Designing a minibinder against a Streptomyces DSBA oxidoreductase

Target sequence: MGRADAPVVMIEYADFQCGYCGKFARDTEPELIKKYVEDGTLRIEWRNFPIFGEESEAAARAAWAAGRQGRFWEFHAAAYAQGAKEKGFGEDRLQALAREAGVADPGRFAEDLDSDAARQAVRKDQEEAYGLGATSTPSFLINGRPVAGAQPMETFTEAIEAAKQAAEGNGR

Starting binder sequence: SPYEEALEYAQNQFASIKFYNKLMLKDDPELKKELRKEIKKLGKKLKKVKTEEEAKELSEEITKTLLKFIEKYKERR

Predicted structure:
């Protein structure tokens, strides 16, 4: 989400069953989008970091499959909506979330969700997270600076402003 | 509640250290065995948590243990 040439990139490692990830997605992330994504400062990238078992992994594969049809962020919003986690992420629920997200081809969604490609993409993200020293969800990198957990808004604004200033100072 | 939130966070940290052991240490059986012993101790403590403060303390212990093993694994590679 955001401009490809944004000077600041935040990478988010998260699990759809993580309550703290859901709170960040509903409370803090919209404010960061409004303040920094909309003015071209920040681009937000997603990495799947499912750590709570099969339904977390299935939700991660479903998000990847929705992304194959250009509906990742709509799926993300639906999956983190208030009350969504409590309904679980069984197969029927993931199909319903994909429809809510506007996924155009539900047959292809189901195939992608169950594919080796989806499993490999999720596994690569899980290994990346631990390789960078993440200990749980959510975890973030802001131009390489780690932020652990769903910290207050001020922690993110401070990190983003510092990263923006550093990118301008390297002025290329 | 504050207690329920702190307990949930500790449970999340515990799930992470278990998953790390499963995913990242599968090619280092000695380190995997060492972490499994720590996971068993941490799991017993988690079952005994009754207060917000105990949950927060255990969360810190789990996080420190996981970071220690992440570093050990990097050094062995």
């Amino acid at each position: 989400m955001g401009r490809a040439d944004a000077p600041v990139v935040m990478i988010e490692y998260a699990d759809f069953q993580c309550g703290y990830c859901g709170k960040f997605a509903r409370d803090t992330e919209p404010e960061l989008i409004k303040k920094y994504v909309e003015d071209g400062t920040l681009r937000i990238e997603w990495r799947n970091f499912p750590i709570f078992g099969e339904e977390s992994e299935a939700a991660a594969r479903a998000a990847w499959a929705a992304g194959r049809q250009g509906r990742f962020w709509e799926f993300h919003a639906a999956a983190y909506a208030q009350g969504a986690k409590e309904k679980g992420f069984g197969e029927d629920r993931l199909q319903a979330l994909a429809r809510e997200a506007g996924v155009a081809d539900p047959g292809r969604f189901a195939e992608d969700l169950d594919s080796d490609a989806a499993r490999q993409a999720v596994r690569k993200d899980q290994e990346e997270a631990y390789g960078l020293g993440a200990t749980s969800t959510p975890s973030f990198l802001i131009n390489g600076r780690p932020v652990a957990g769903a910290q207050p808004m001020e922690t993110f604004t401070e990190a983003i402003e510092a990263a923006k200033q550093a990118a301008e100072g390297n002025g290329r | 509640s504050p207690y329920e939130e702190a307990l949930e966070y500790a449970q999340n940290q515990f799930a992470s250290i278990k998953f790390y052991n499963k995913l990242m240490l599968k090619d280092d059986p000695e380190l995997k065995k060492e972490l499994r012993k720590e996971i068993k101790k941490l799991g017993k403590k988690l079952k005994k948590v009754k207060t917000e403060e105990e949950a927060k303390e255990l969360s810190e212990e789990i996080t420190k243990t996981l970071l220690k093993f992440i570093e050990k694994y990097k050094e062995r590679r």

The site on the target combines helical residues, including Tyr20 and the stretch from Arg123 to Gly131, with loops at Phe49 to Phe52 and Gly133 to Thr137. The 77-residue binder lays its first helix across target Tyr20, Phe52 and Tyr130, while its third helix meets Gly131 and Thr135. All structures and effects on binding here are computed predictions, not measurements.

Each trial alters the reference, the best design so far. Changed residues always belong to the binder.

When Leu66Met/Lys74Tyr is put into the starting binder, predicted affinity falls sharply. In the third helix, Leu66 had rested against target Thr135, and Lys74 had hydrogen-bonded to the backbone of target Gly131. The variant has no reliably modelled placement, so its contacts cannot show which change is responsible.

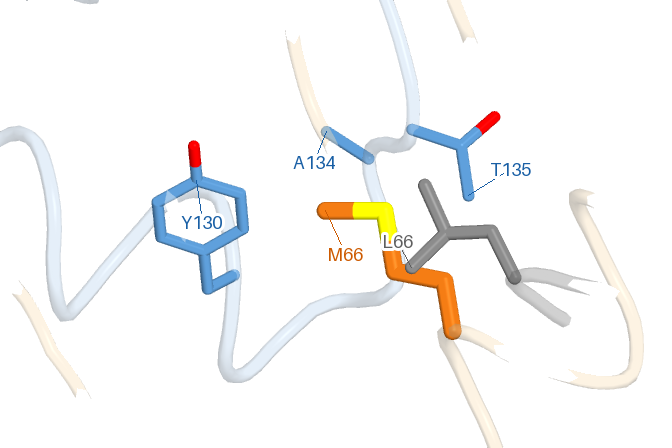
Leu66Met beside target Tyr130, Ala134 and Thr135, with the old side chain gray, the new one orange and target residues blue. Throughout, dashed lines are the polar contacts of just the one model drawn; a bond that most other predictions lack is treated as absent in the text.

If Tyr9His/Leu67Glu is applied, binding is expected to drop steeply. Tyr9 had lain against target Tyr20, and Leu67 against target Thr135. A smaller, more polar ring and a new charge could each spoil a nonpolar contact, but the complex is too uncertain to tell.

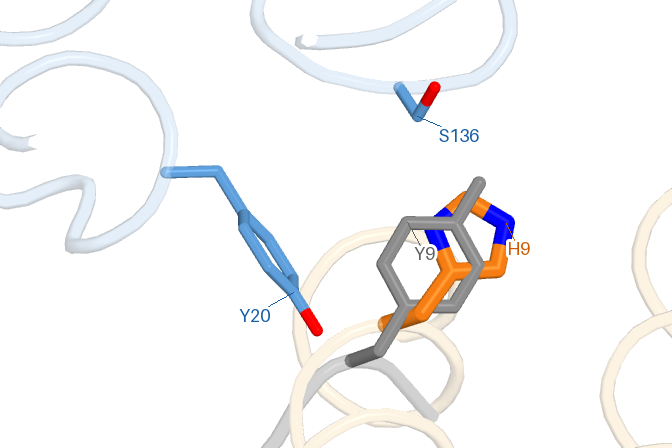
Tyr9His with target Tyr20 and Ser136.

The verdict on Leu66Arg is greatly reduced predicted binding. This change alone leaves the binder without a dependable position on the target. The spot beside target Thr135 probably accommodates a long, charged side chain poorly.

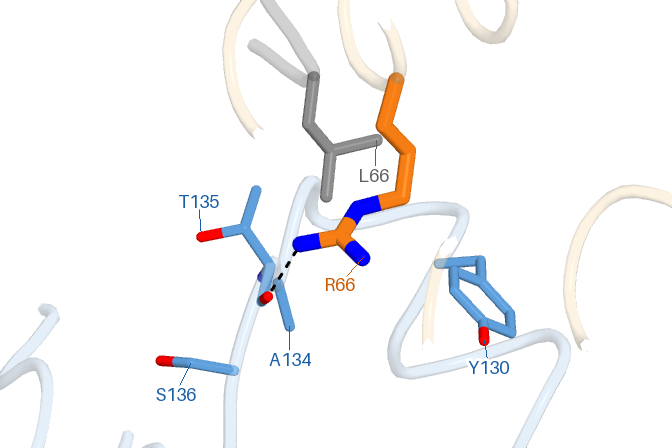
Leu66Arg with target Tyr130, Ala134, Thr135 and Ser136.

With Ala15Met in the first helix, predicted affinity falls. Methionine still touches target Phe52, but binder Phe19 moves from target Gln126 and Tyr130 toward Pro50 and Gly53. The extra bulk seems to displace the helix.

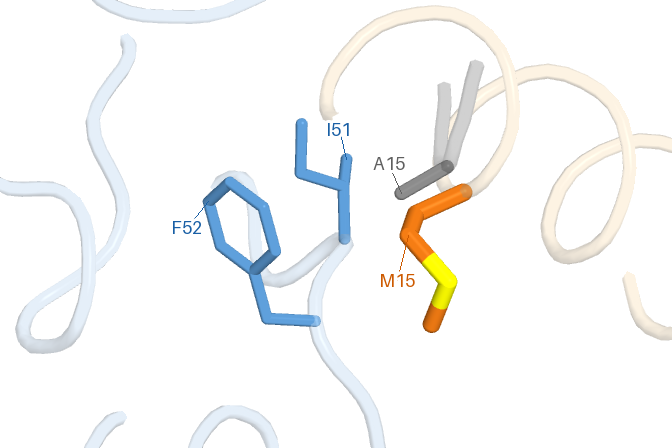
Ala15Met with target Ile51 and Phe52.

If Asn12Met/Ser16Val is applied, predicted binding goes up greatly. Asn12 touched only target Phe52, whereas methionine also reaches target Tyr20, Ser136 and Thr137. Valine gives up the serine hydroxyl's hydrogen bonds to target Tyr130 and Thr135, but keeps the backbone bond to Tyr130 and nestles among Ile51, Tyr130, Thr135 and Ser136. Binder Tyr9 also gains hydrogen bonds to target Tyr20 and Ser136. Burying nonpolar surface apparently outweighs the lost polar bonds, though neither change can be credited separately. This design becomes the reference.

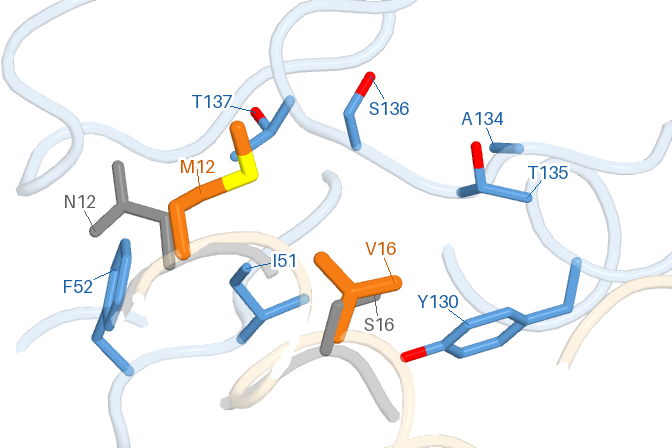
Asn12Met/Ser16Val with target Ile51, Phe52, Tyr130 and Ala134 to Thr137.

The verdict on Thr63His/Leu67Tyr is much weaker predicted binding. Histidine adds a hydrogen bond to the existing contact with target Thr135, but tyrosine only grazes Thr135, where leucine had covered both it and Gly133. Binder Gln13 also loses its bond to the Thr135 backbone. The two rings together may be too bulky for this loop.

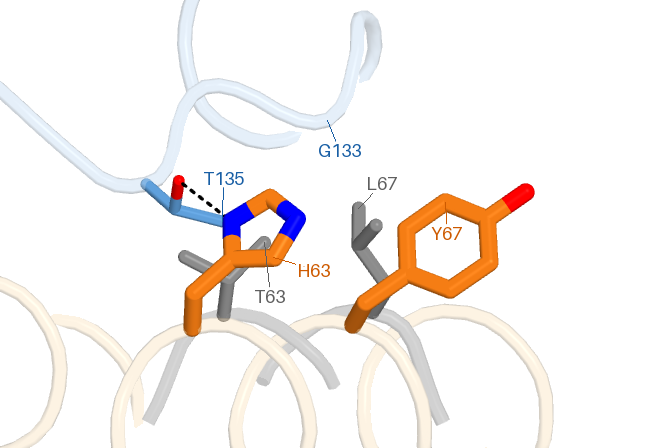
Thr63His/Leu67Tyr with target Gly133 and Thr135.

When Glu5His is introduced near the start of the first helix, modelled affinity declines. Both residues bond to target Tyr20 through their backbone, so the contacts do not explain the loss.

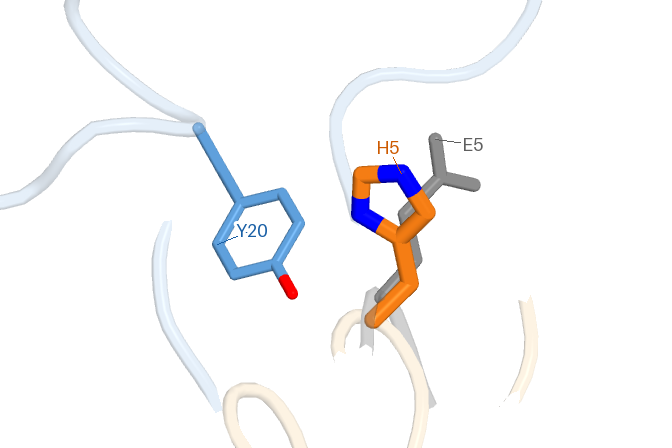
Glu5His with target Tyr20.

If Phe19Tyr/Leu66Met is applied, binding is predicted to go down. Tyrosine hydrogen-bonds to target Glu57 and lies against Pro50, Ile51 and Gly53, abandoning the phenylalanine's contacts with Gln126 and Tyr130. Met66 keeps target Thr135 and reaches Tyr130, but binder Leu23 loses Tyr130. The hydroxyl may draw the ring from a better seat, although the methionine could also contribute.

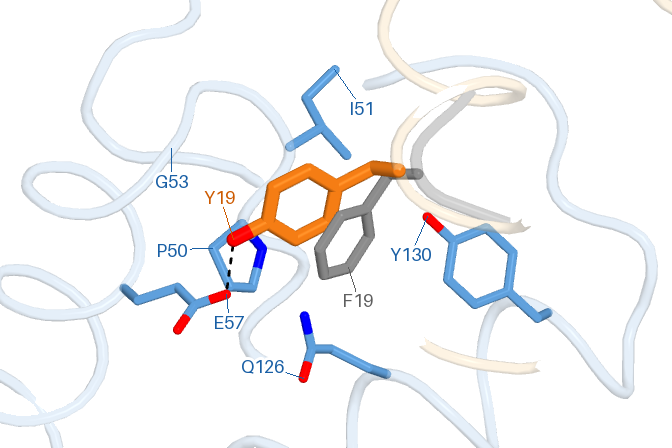
Phe19Tyr with target Pro50, Ile51, Gly53, Glu57, Gln126 and Tyr130.

The verdict on Gln13Ile/Lys74Ile is a large loss of predicted binding. Gln13 and Lys74 had hydrogen-bonded to the target backbone at Thr135 and Gly131, respectively. An isoleucine side chain can make neither bond, which may be why no convincing complex emerges.

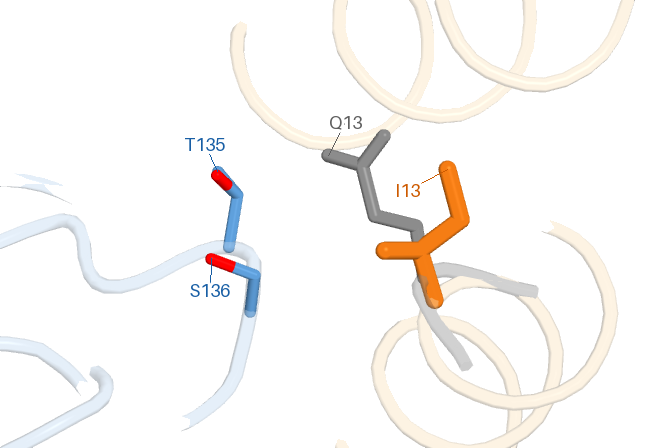
Gln13Ile with target Thr135 and Ser136.

When Tyr20Phe is put into the binder, predicted affinity rises. The residue keeps its ring contact and backbone hydrogen bond with target Tyr130, and binder Lys74 settles against target Gly131. The hydroxyl had no bonding partner on the target, so removing it may lower the cost of shedding water. This change joins Asn12Met/Ser16Val in the reference.

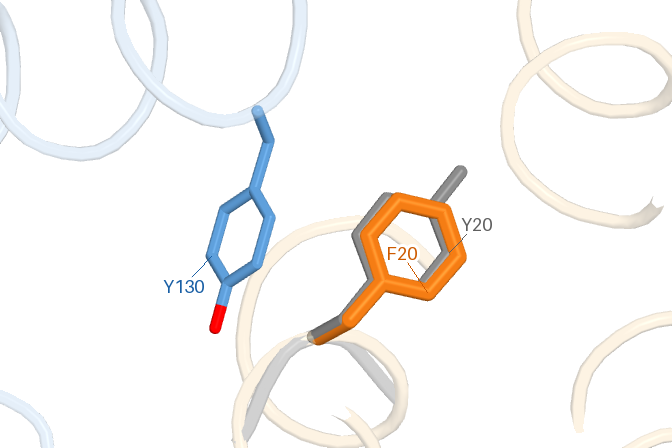
Binder Tyr20Phe with target Tyr130.

If Phe20Met is applied, expected binding goes down sharply. Methionine makes the same kinds of contact with target Tyr130, but binder Leu23 loses touch with that ring. Since tyrosine and phenylalanine both fare better here, a rigid aromatic side chain probably supports this cluster better than a flexible one.

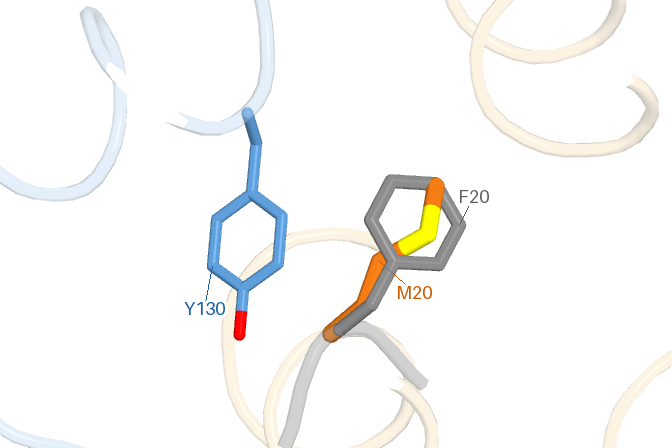
Phe20Met with target Tyr130.

The verdict on Val16Phe/Phe19Gln is far poorer predicted binding. Phe16 reaches further, to target Phe49 and Thr137, but loses the backbone bond to Tyr130. Gln19 bonds to target Glu57 and keeps Ile51 while leaving Gln126 and Tyr130. Binder Tyr9 loses its hydrogen bonds too. Crowding at position 16, loss of the ring at 19, or both could be responsible.

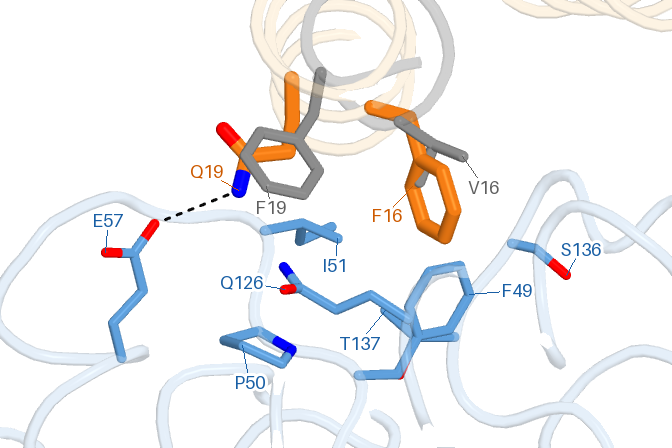
Val16Phe/Phe19Gln with target Phe49, Pro50, Ile51, Glu57, Gln126, Ser136 and Thr137.

With Lys26Ile in the loop after the first helix, computed affinity falls. Lysine sat near the similarly charged target Arg123, so replacing it might have relieved repulsion. However, isoleucine finds no lasting partner, and binder Leu23 and Ile70 lose target Tyr130 and Gly133, respectively. These indirect losses may outweigh any relief.

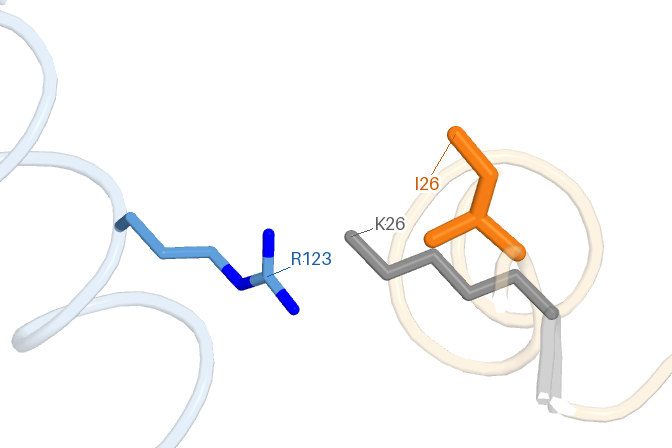
Lys26Ile with target Arg123.

If Leu23Met is applied, predicted binding drops a long way. Leucine fitted against target Arg123, Gln126 and Tyr130, while methionine only brushes Arg123. Binder Gln13 also loses its bond to target Thr135. Both side chains are nonpolar, so leucine's branched shape is the likely advantage.

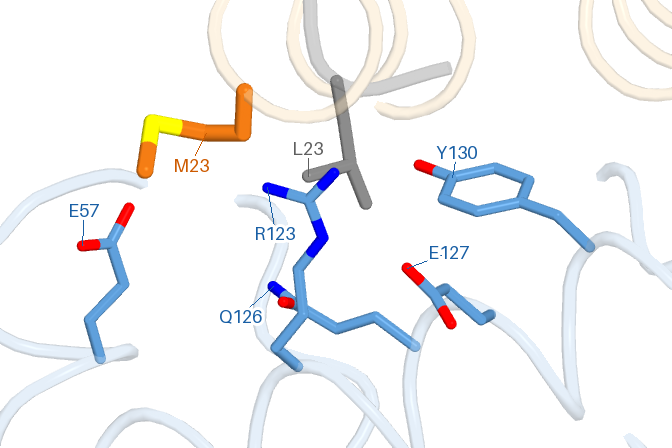
Leu23Met with target Glu57, Arg123, Gln126, Glu127 and Tyr130.

The verdict on Glu8Asp is essentially unchanged predicted binding. The shorter acid turns a glancing contact with target Tyr20 into a hydrogen bond. Such a bond at the interface's edge may be worth little in competition with water, and the change is not kept.

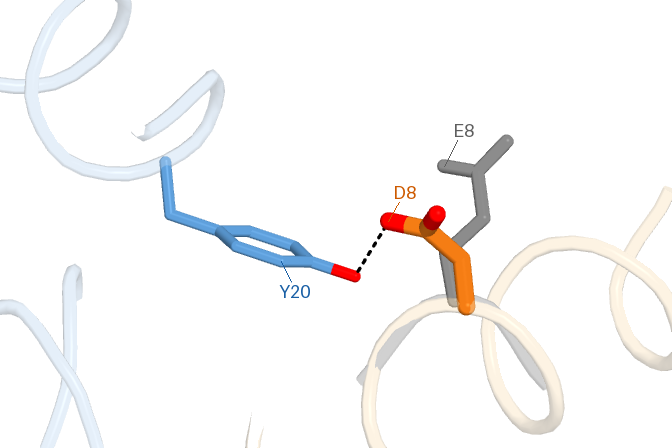
Glu8Asp with target Tyr20.

When Glu5Arg/Gln13Glu is introduced, modelled affinity falls steeply. Arg5 loses the backbone bond to target Tyr20, and Glu13 merely skims target Thr135 and Ser136. Unlike glutamine, charged glutamate cannot donate a hydrogen bond to a backbone carbonyl, a plausible part of the loss. Binder Phe19 also leaves target Gln126 and Tyr130.

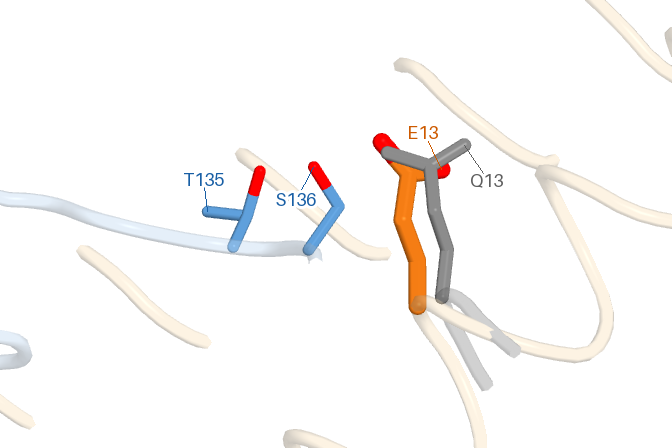
Gln13Glu with target Thr135 and Ser136.

If Glu8Leu/Ala15Tyr is applied, binding is expected to go down greatly. Leu8 remains marginal to target Tyr20, and Tyr15 touches target Phe52 as alanine did. The contacts offer no explanation, though the earlier Ala15Met result suggests that bulk at position 15 is unwelcome.

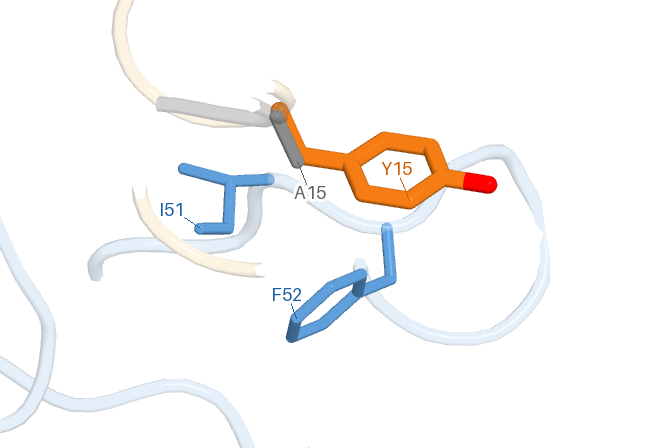
Ala15Tyr with target Ile51 and Phe52.

The best design overall carries Asn12Met/Ser16Val/Tyr20Phe. It has a confidently modelled interface and is predicted to bind far better than the starting binder.

Final binder sequence: SPYEEALEYAQMQFAVIKFFNKLMLKDDPELKKELRKEIKKLGKKLKKVKTEEEAKELSEEITKTLLKFIEKYKERR

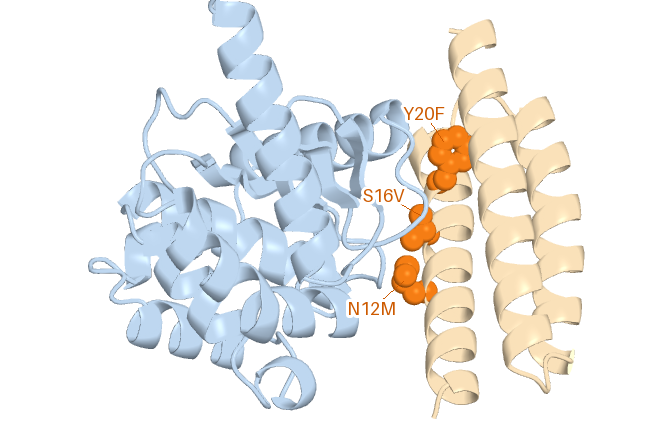
The final complex, with the target pale blue, the binder pale orange, and the Asn12Met, Ser16Val and Tyr20Phe side chains as orange spheres.

For this target, the predictions favor a closely fitted nonpolar face on the binder's first helix. Met12 and Val16, introduced together, fill the space between target Ile51, Phe52, Tyr130 and the Thr135 loop. Phenylalanines at 19 and 20 and a branched leucine at 23 gather around target Tyr130, while position 15 does best as a small alanine beside target Phe52.

Around this core, the predictions favor keeping binder Glu5 and Tyr9 by target Tyr20, Lys26 in the loop, and Leu66 and Leu67 against target Thr135. Binder Gln13 and Lys74 supply hydrogen bonds to the target backbone, although neither was changed alone. They argue against bulk at 15, methionine at 20 or 23, arginine at 66, and probably polar side chains at 19 that trade target Tyr130 for a bond to Glu57.